Researcher: The site on this DUF2237 domain-containing protein from Pseudomonadota is mostly loops, with aromatic rings set among charged and polar groups. How does a binder cover the greasy parts while giving the polar ones partners to replace water?

The target sequence is: MCYEKNALNVLETKLQPCSINPLTGFYRDGYCKTFNNDVGQHIICSEMNQAFLDFSKTRGNDLITAVPEYNFRGLTPGDRWCLCADRWIEAFNNNIAPTVVLESTNIKMLEKIDFNTLKKFGIEFQNLN

The starting minibinder, of 63 residues, is: LSPEDERLIARYVDQAKQAKPKDWIPIFAEFIRKNDDVRVMQRFVDSLPPEAQDAFYRFFFLH

In silico complex, binder last:
């Protein structure tokens, strides 16, 4: 059992699943949970877009290319994934950070970036109007 | 490492050796759910066949 019981999201409510298809999370349970053995801190639920996927590939994080022998289909725009915190921060510093699902993002992400900045990327607060 | 840690490692390494590569990620995920110690995890990875080590690093680090 993971050490992170009753995990909270950045909104201080119960952490919601990020994605079951693709099945994401360090523990491959669909949640952006973290624990002592998750050295990468896979804590930010990010919704993929093509620009970010291309950027991430150039930075050594190829999430696009399918690896059928490991049953990984690759990610496409609209897929959600528990990114390593530092991968999201890198993208943020390069003005290419993807949309975040705040309800599915671990509260520990606030140790890396302030809430008011992170909120601007939240699908929950983005105005389509 | 404790004798329980050694038994857990041996069991999951054997499962990985007997499994097809497409089943490795679920096996790895089950292991890391059962033990939260980074030293035990590293020992598990070091005990895997080289191809399975590559899969572990590829899918459980820096994504």

Modeller: We can compare each variant with the incumbent, the best design so far, from which it is made. All structures and outcomes here come from computation, with nothing measured experimentally.

Researcher: What does serine in place of Lys22, in the binder's second helix, do?

Modeller: Predicted binding is about the same. Both residues hydrogen-bond backbone to backbone with the target's Glu69, which probably makes the side chain dispensable. Lysine stays.

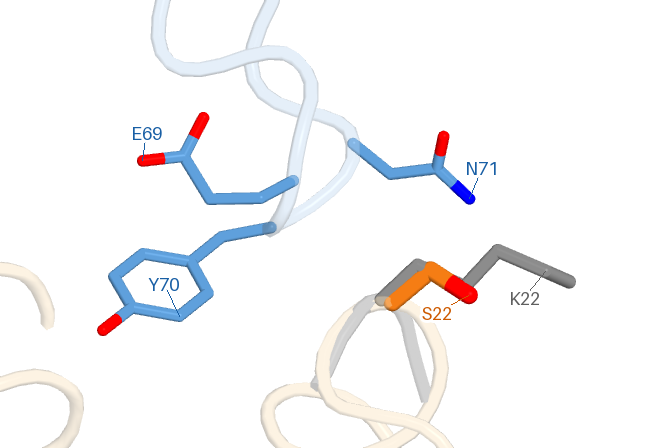
Serine (orange) in place of Lys22 (gray), with the target's Glu69, Tyr70 and Asn71 in blue. Dashes in these pictures mark polar contacts in a single prediction; only those that persist from model to model count as bonds in the text.

Researcher: And glutamate in place of Asp36, in the loop after that helix?

Modeller: That is expected to hurt. Glutamate keeps the charge and the contact with the target's Phe35, but loses the backbone hydrogen bond to its Asn37. That loss, with nothing gained in return, may be the cost.

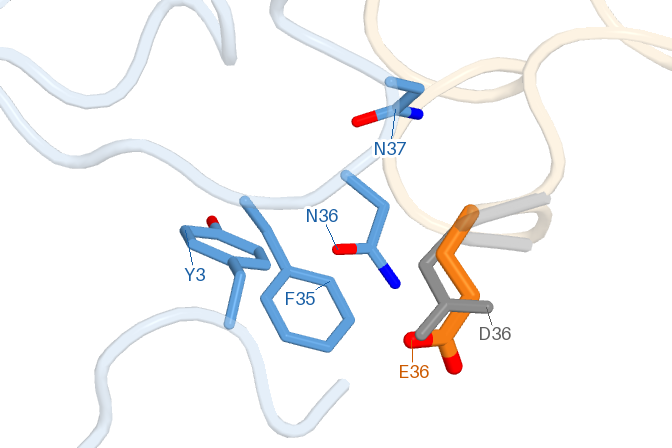
Glutamate in place of Asp36, with the target's Phe35, Asn36 and Asn37.

Researcher: What about tryptophan in place of both Lys34, in helix two, and Arg58, in helix four?

Modeller: This variant is predicted to bind much more weakly. Position 34, previously without a steady partner, reaches the target's Met1, and position 58 extends from the target's Val67 onto Tyr70 and Phe72. Despite other gains, the binder's Pro21 and Trp24 leave Tyr70, and its Asp36 loses the backbone bond. The bulky rings may displace the binder, though neither can be blamed alone.

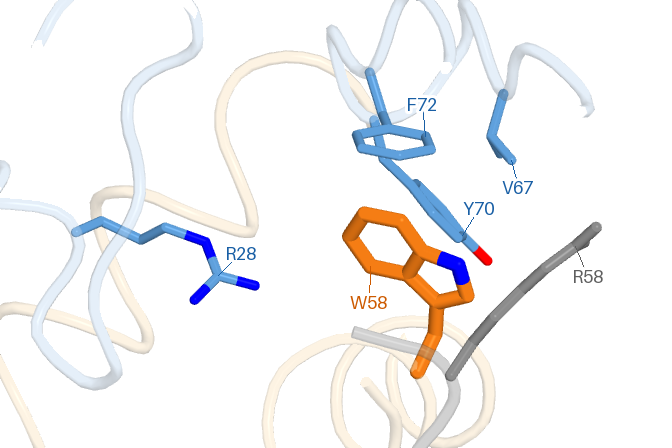
Tryptophan in place of Arg58, with the target's Val67, Tyr70 and Phe72.

Researcher: Methionine in place of Trp24, in helix two?

Modeller: It is predicted to bind more tightly and becomes the incumbent. Methionine lies against the target's Tyr70, as tryptophan does, while the binder's Pro21 gains contact with the target's Glu69 and its Lys22 backbone bonds to the target's Asn71. A slimmer, flexible side chain may let these neighbours settle closer.

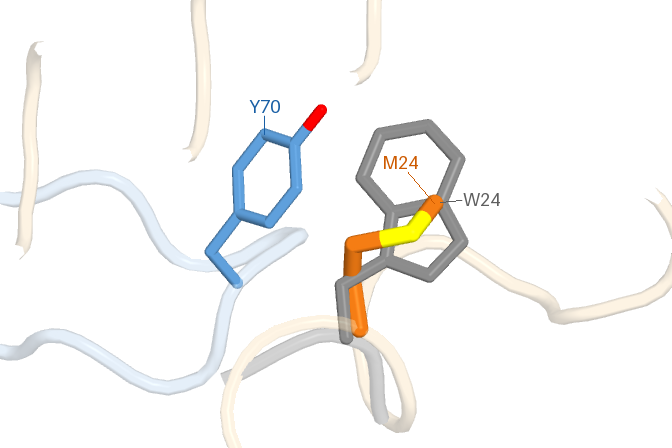
Methionine in place of Trp24, with the target's Tyr70.

Researcher: Alanine in place of Ile32, further along that helix?

Modeller: Weaker binding is predicted. Alanine retains isoleucine's contacts with the target's Phe26, Tyr27 and Asn37, but the binder's Arg33 and Asp36 lose hydrogen bonds, although its Asn35 gains one. Isoleucine's branched bulk probably covers the rings better and steadies the adjoining loop.

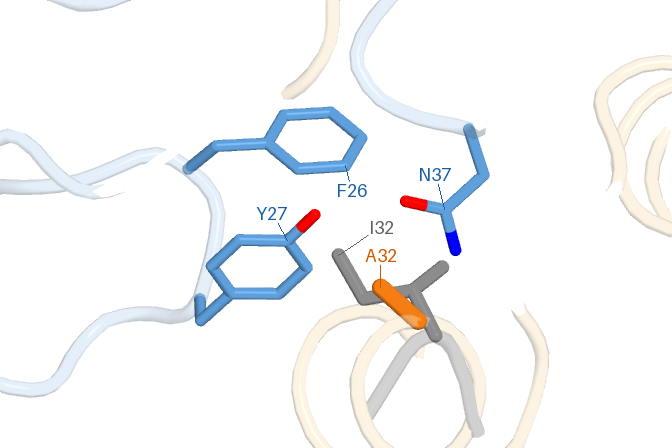
Alanine in place of Ile32, with the target's Phe26, Tyr27 and Asn37.

Researcher: How does methionine in place of Ile25, also in helix two, fare?

Modeller: It is expected to hurt badly. Isoleucine only grazes the target's Arg28 and Tyr70, whereas methionine rests on Tyr70. The binder's Met24 loses that ring, suggesting that the two methionines compete. Farther away, the binder's backbone gains a bond to the target's His42 and loses one to Arg87.

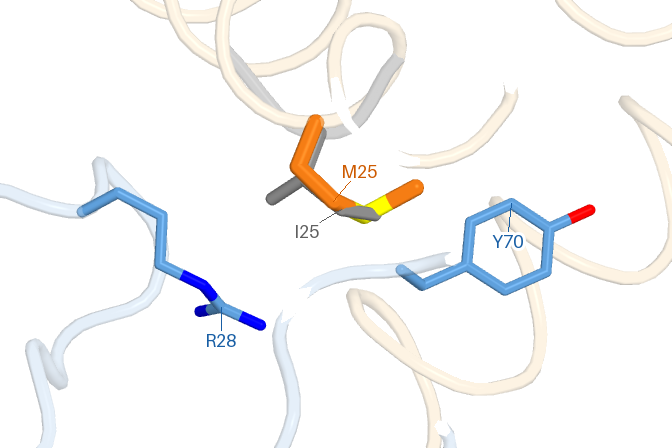
Methionine in place of Ile25, with the target's Arg28 and Tyr70.

Researcher: Suppose serine in place of Lys22 comes with glutamine in place of Phe60, in helix four?

Modeller: The pair is predicted to bind far more weakly, with no reliable bound arrangement. In the incumbent, Phe60 sits against the target's Phe26 and Arg28. Since the serine alone is neutral in the starting design, trading that ring for a polar amide is the likelier cause.

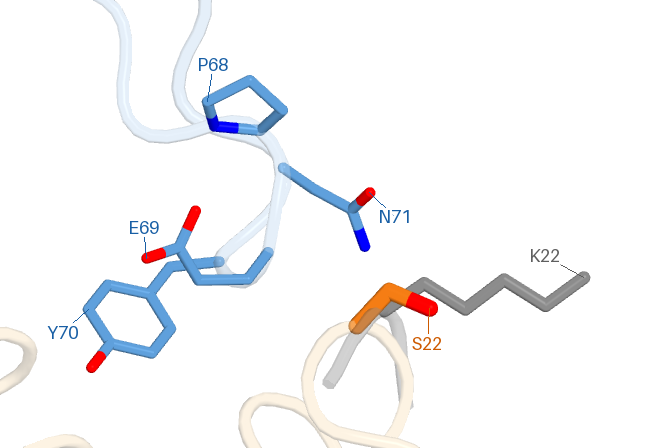
Serine in place of Lys22, with the target's Pro68 through Asn71.

Researcher: Tyrosine in place of Arg58?

Modeller: Little change in binding is expected, so arginine stays. Both touch the target's Val67, suggesting that this contact needs no positive charge. The binder's His63 loses a backbone bond to the target's Asn61 without evident cost.

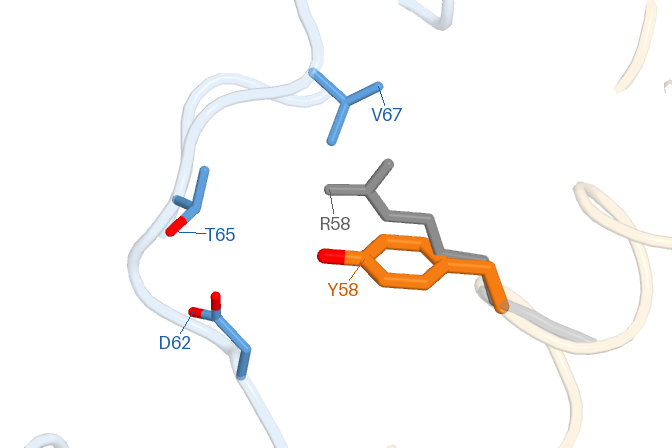
Tyrosine in place of Arg58, with the target's Asp62, Thr65 and Val67.

Researcher: Glutamine in place of Lys22?

Modeller: The prediction is essentially unchanged, and the incumbent stands. The bonds to the target's Glu69 and Asn71 both survive, again suggesting that this position works through its backbone.

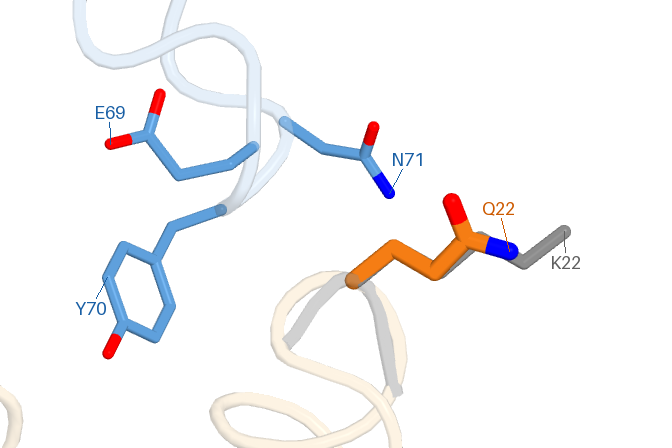
Glutamine in place of Lys22, with the target's Glu69, Tyr70 and Asn71.

Researcher: What happens with leucine in place of Asp36?

Modeller: It is predicted to bind about as tightly and is not carried forward. Leucine gives up aspartate's hydrogen bonds to the target's Asn36 and Asn37, keeps Phe35, and reaches Cys2 and Tyr3. New nonpolar contact plausibly repays the loss, a compensation that glutamate lacks.

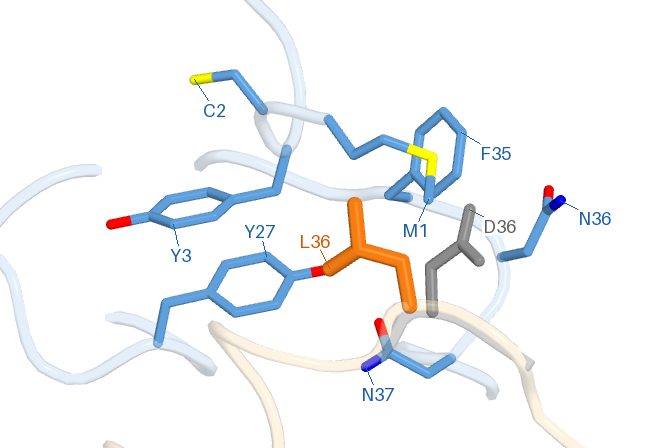
Leucine in place of Asp36, with the target's Cys2, Tyr3, Phe35 and Asn37.

Researcher: Tyrosine in place of Phe60?

Modeller: This edit is expected to hurt. The ring still meets the target's Phe26 and Arg28, and adds a hydrogen bond to the Phe26 backbone. Perhaps stripping water from the hydroxyl costs more than that bond returns.

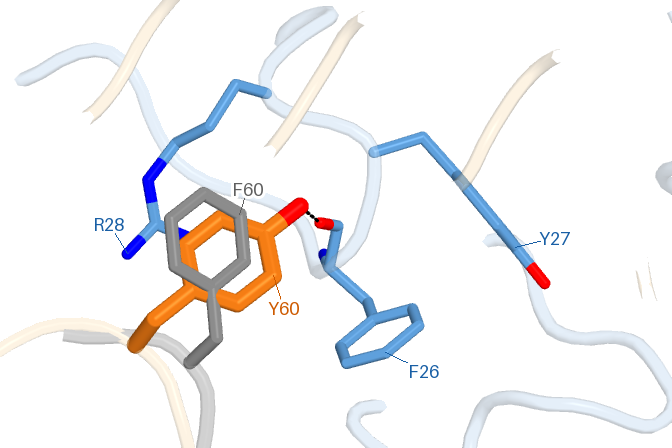
Tyrosine in place of Phe60, with the target's Phe26, Tyr27 and Arg28.

Researcher: And next door, leucine in place of Phe59?

Modeller: Modelled binding holds level, so phenylalanine remains. Leucine preserves the packing against the target's Val67, Tyr70 and Phe72 and the backbone bond to Arg28, while the binder's Leu62 gains contact with the target's Cys84. An aromatic ring seems optional here.

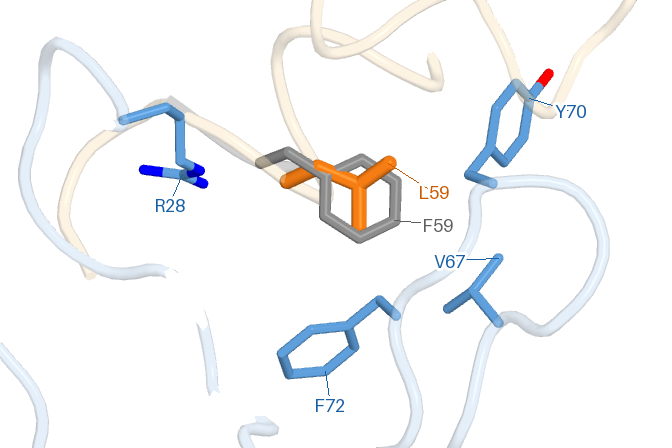
Leucine in place of Phe59, with the target's Arg28, Val67, Tyr70 and Phe72.

Researcher: Methionine in place of Phe59, together with leucine in place of Phe60?

Modeller: Far weaker binding is predicted, and the binder cannot be placed with confidence. Removing both rings may leave too little surface to span the target from Phe26 to Phe72, but the effects of the two edits cannot be separated.

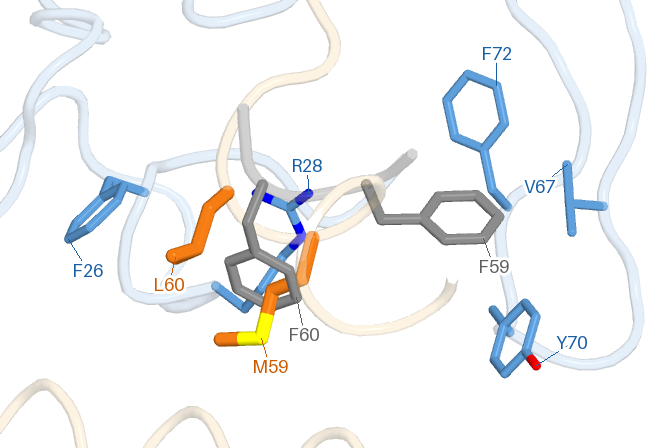
Methionine and leucine in place of Phe59 and Phe60, with the target's Phe26, Arg28, Val67, Tyr70 and Phe72.

Researcher: Arginine in place of Ile32, plus lysine in place of Leu62 in the binder's tail?

Modeller: Together they are expected to hurt severely, leaving no trustworthy complex to inspect. In the incumbent, Ile32 covers the target's Phe26 and Tyr27, and the Leu62 backbone bonds to the target's Arg87. Arginine might spoil the packing, and lysine might repel Arg87; either or both could be responsible.

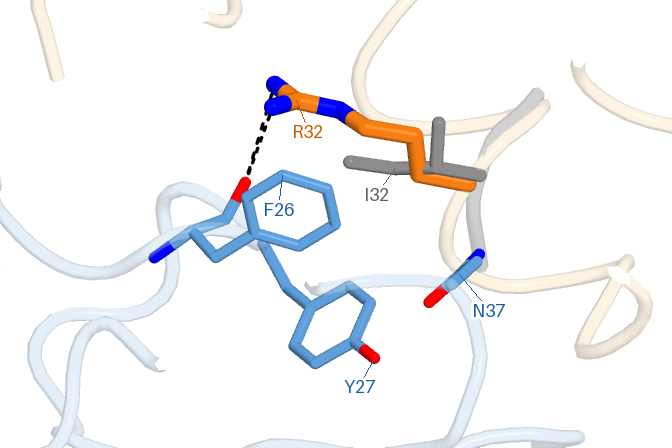
Arginine in place of Ile32, with the target's Phe26, Tyr27 and Asn37.

Researcher: Serine in place of His63, at the binder's C terminus?

Modeller: That is expected to help, and it joins Met24 in the incumbent. Histidine's side-chain bond to the target's Asn61 goes, as do its contacts with Leu63 and Cys84. Serine keeps backbone bonds to the target's His42 and Asn61 and adds Trp81, while the binder's Arg58 now bonds to the target's backbone at Asp62 and Thr65. A smaller residue may let this end seat better.

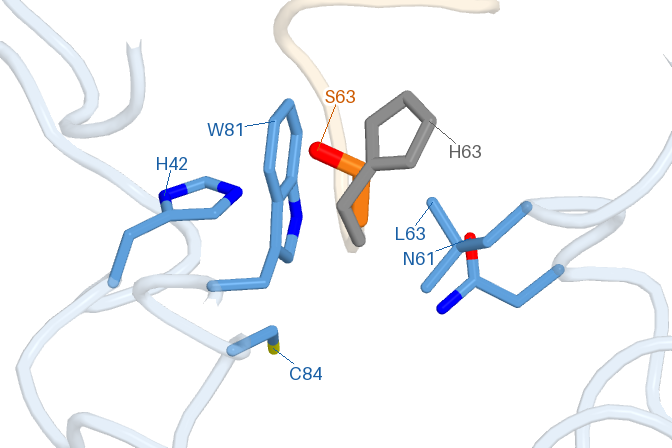
Serine in place of His63, with the target's His42, Asn61, Leu63, Trp81 and Cys84.

Researcher: Methionine in place of Ala55, in helix four, with aspartate in place of Ser63?

Modeller: The variant is predicted to bind more tightly, and both edits are kept. Methionine, like alanine, touches the target's Tyr70, though the binder's Phe59 leaves that ring. Where serine uses its backbone, aspartate bonds to the target's His42 and Trp81 through its side chain, and the backbone bond to Cys84 returns. The binder's Arg58 also gains a salt bridge with the target's Asp62. Fuller packing and a good hydrogen-bond acceptor could both contribute, but neither edit appears alone.

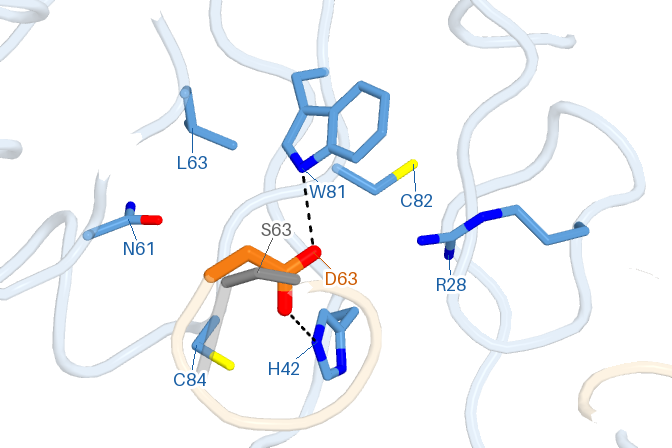
Aspartate in place of Ser63, with the target's His42, Trp81 and Cys84.

Researcher: Tryptophan in place of Phe61, in helix four?

Modeller: It is predicted to bind much more weakly. Tryptophan keeps the contact with the target's Val39 and adds a backbone bond to His42, but the binder's Asp36 loses its bonds to the target's Asn36 and Asn37. The larger ring may shift that loop, outweighing the contacts gained.

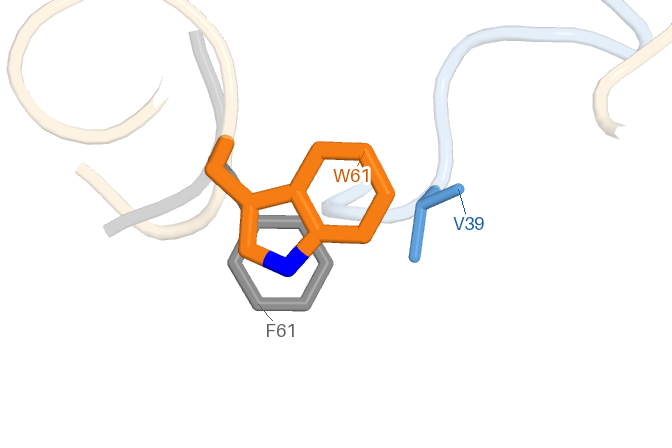
Tryptophan in place of Phe61, with the target's Val39.

Researcher: Which design comes out best overall?

Modeller: The one with methionine in place of both Trp24 and Ala55, and aspartate in place of His63. It is predicted to bind far more tightly than the start, with a confidently modelled interface.

Its sequence is: LSPEDERLIARYVDQAKQAKPKDMIPIFAEFIRKNDDVRVMQRFVDSLPPEAQDMFYRFFFLD

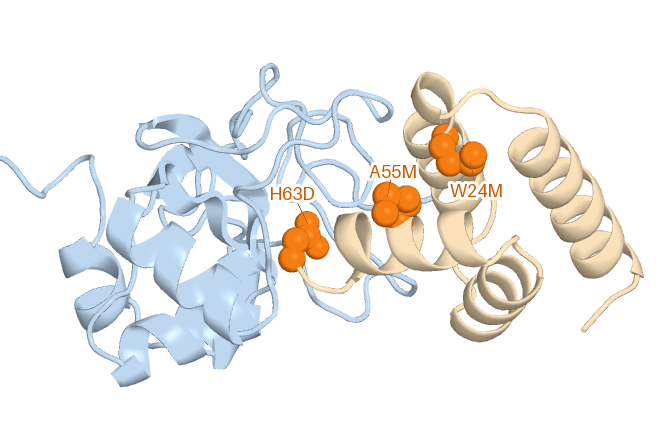
The final complex, with the target pale blue, the binder pale orange and the side chains that differ from the start as orange spheres.

Researcher: So what does this target want from a binder?

Modeller: The predictions favor nonpolar side chains of fitting size. The binder's Ile32 and Phe60 cover the target's Phe26 to Arg28 stretch, Phe61 meets the target's Val39, and Met24 and Met55 share the target's Tyr70. Binder position 59 accepts phenylalanine or leucine.

Around that packing, they favor a small polar residue at binder position 63, best as aspartate alongside Met55, facing the target's His42 and Trp81. In that setting the binder's Arg58 pairs with the target's Asp62. Binder position 22 tolerates several polar side chains, and position 36 can use either aspartate's hydrogen bonds or leucine's packing.

They argue against shrinking the binder's Ile32, lengthening Asp36 to glutamate, making Phe60 more polar, replacing both rings at 59 and 60, or adding positive charges at 32 and 62 together. Methionine at 25, tryptophan at 61 and paired tryptophans at 34 and 58 are also disfavored: each makes new contacts while existing ones are lost elsewhere.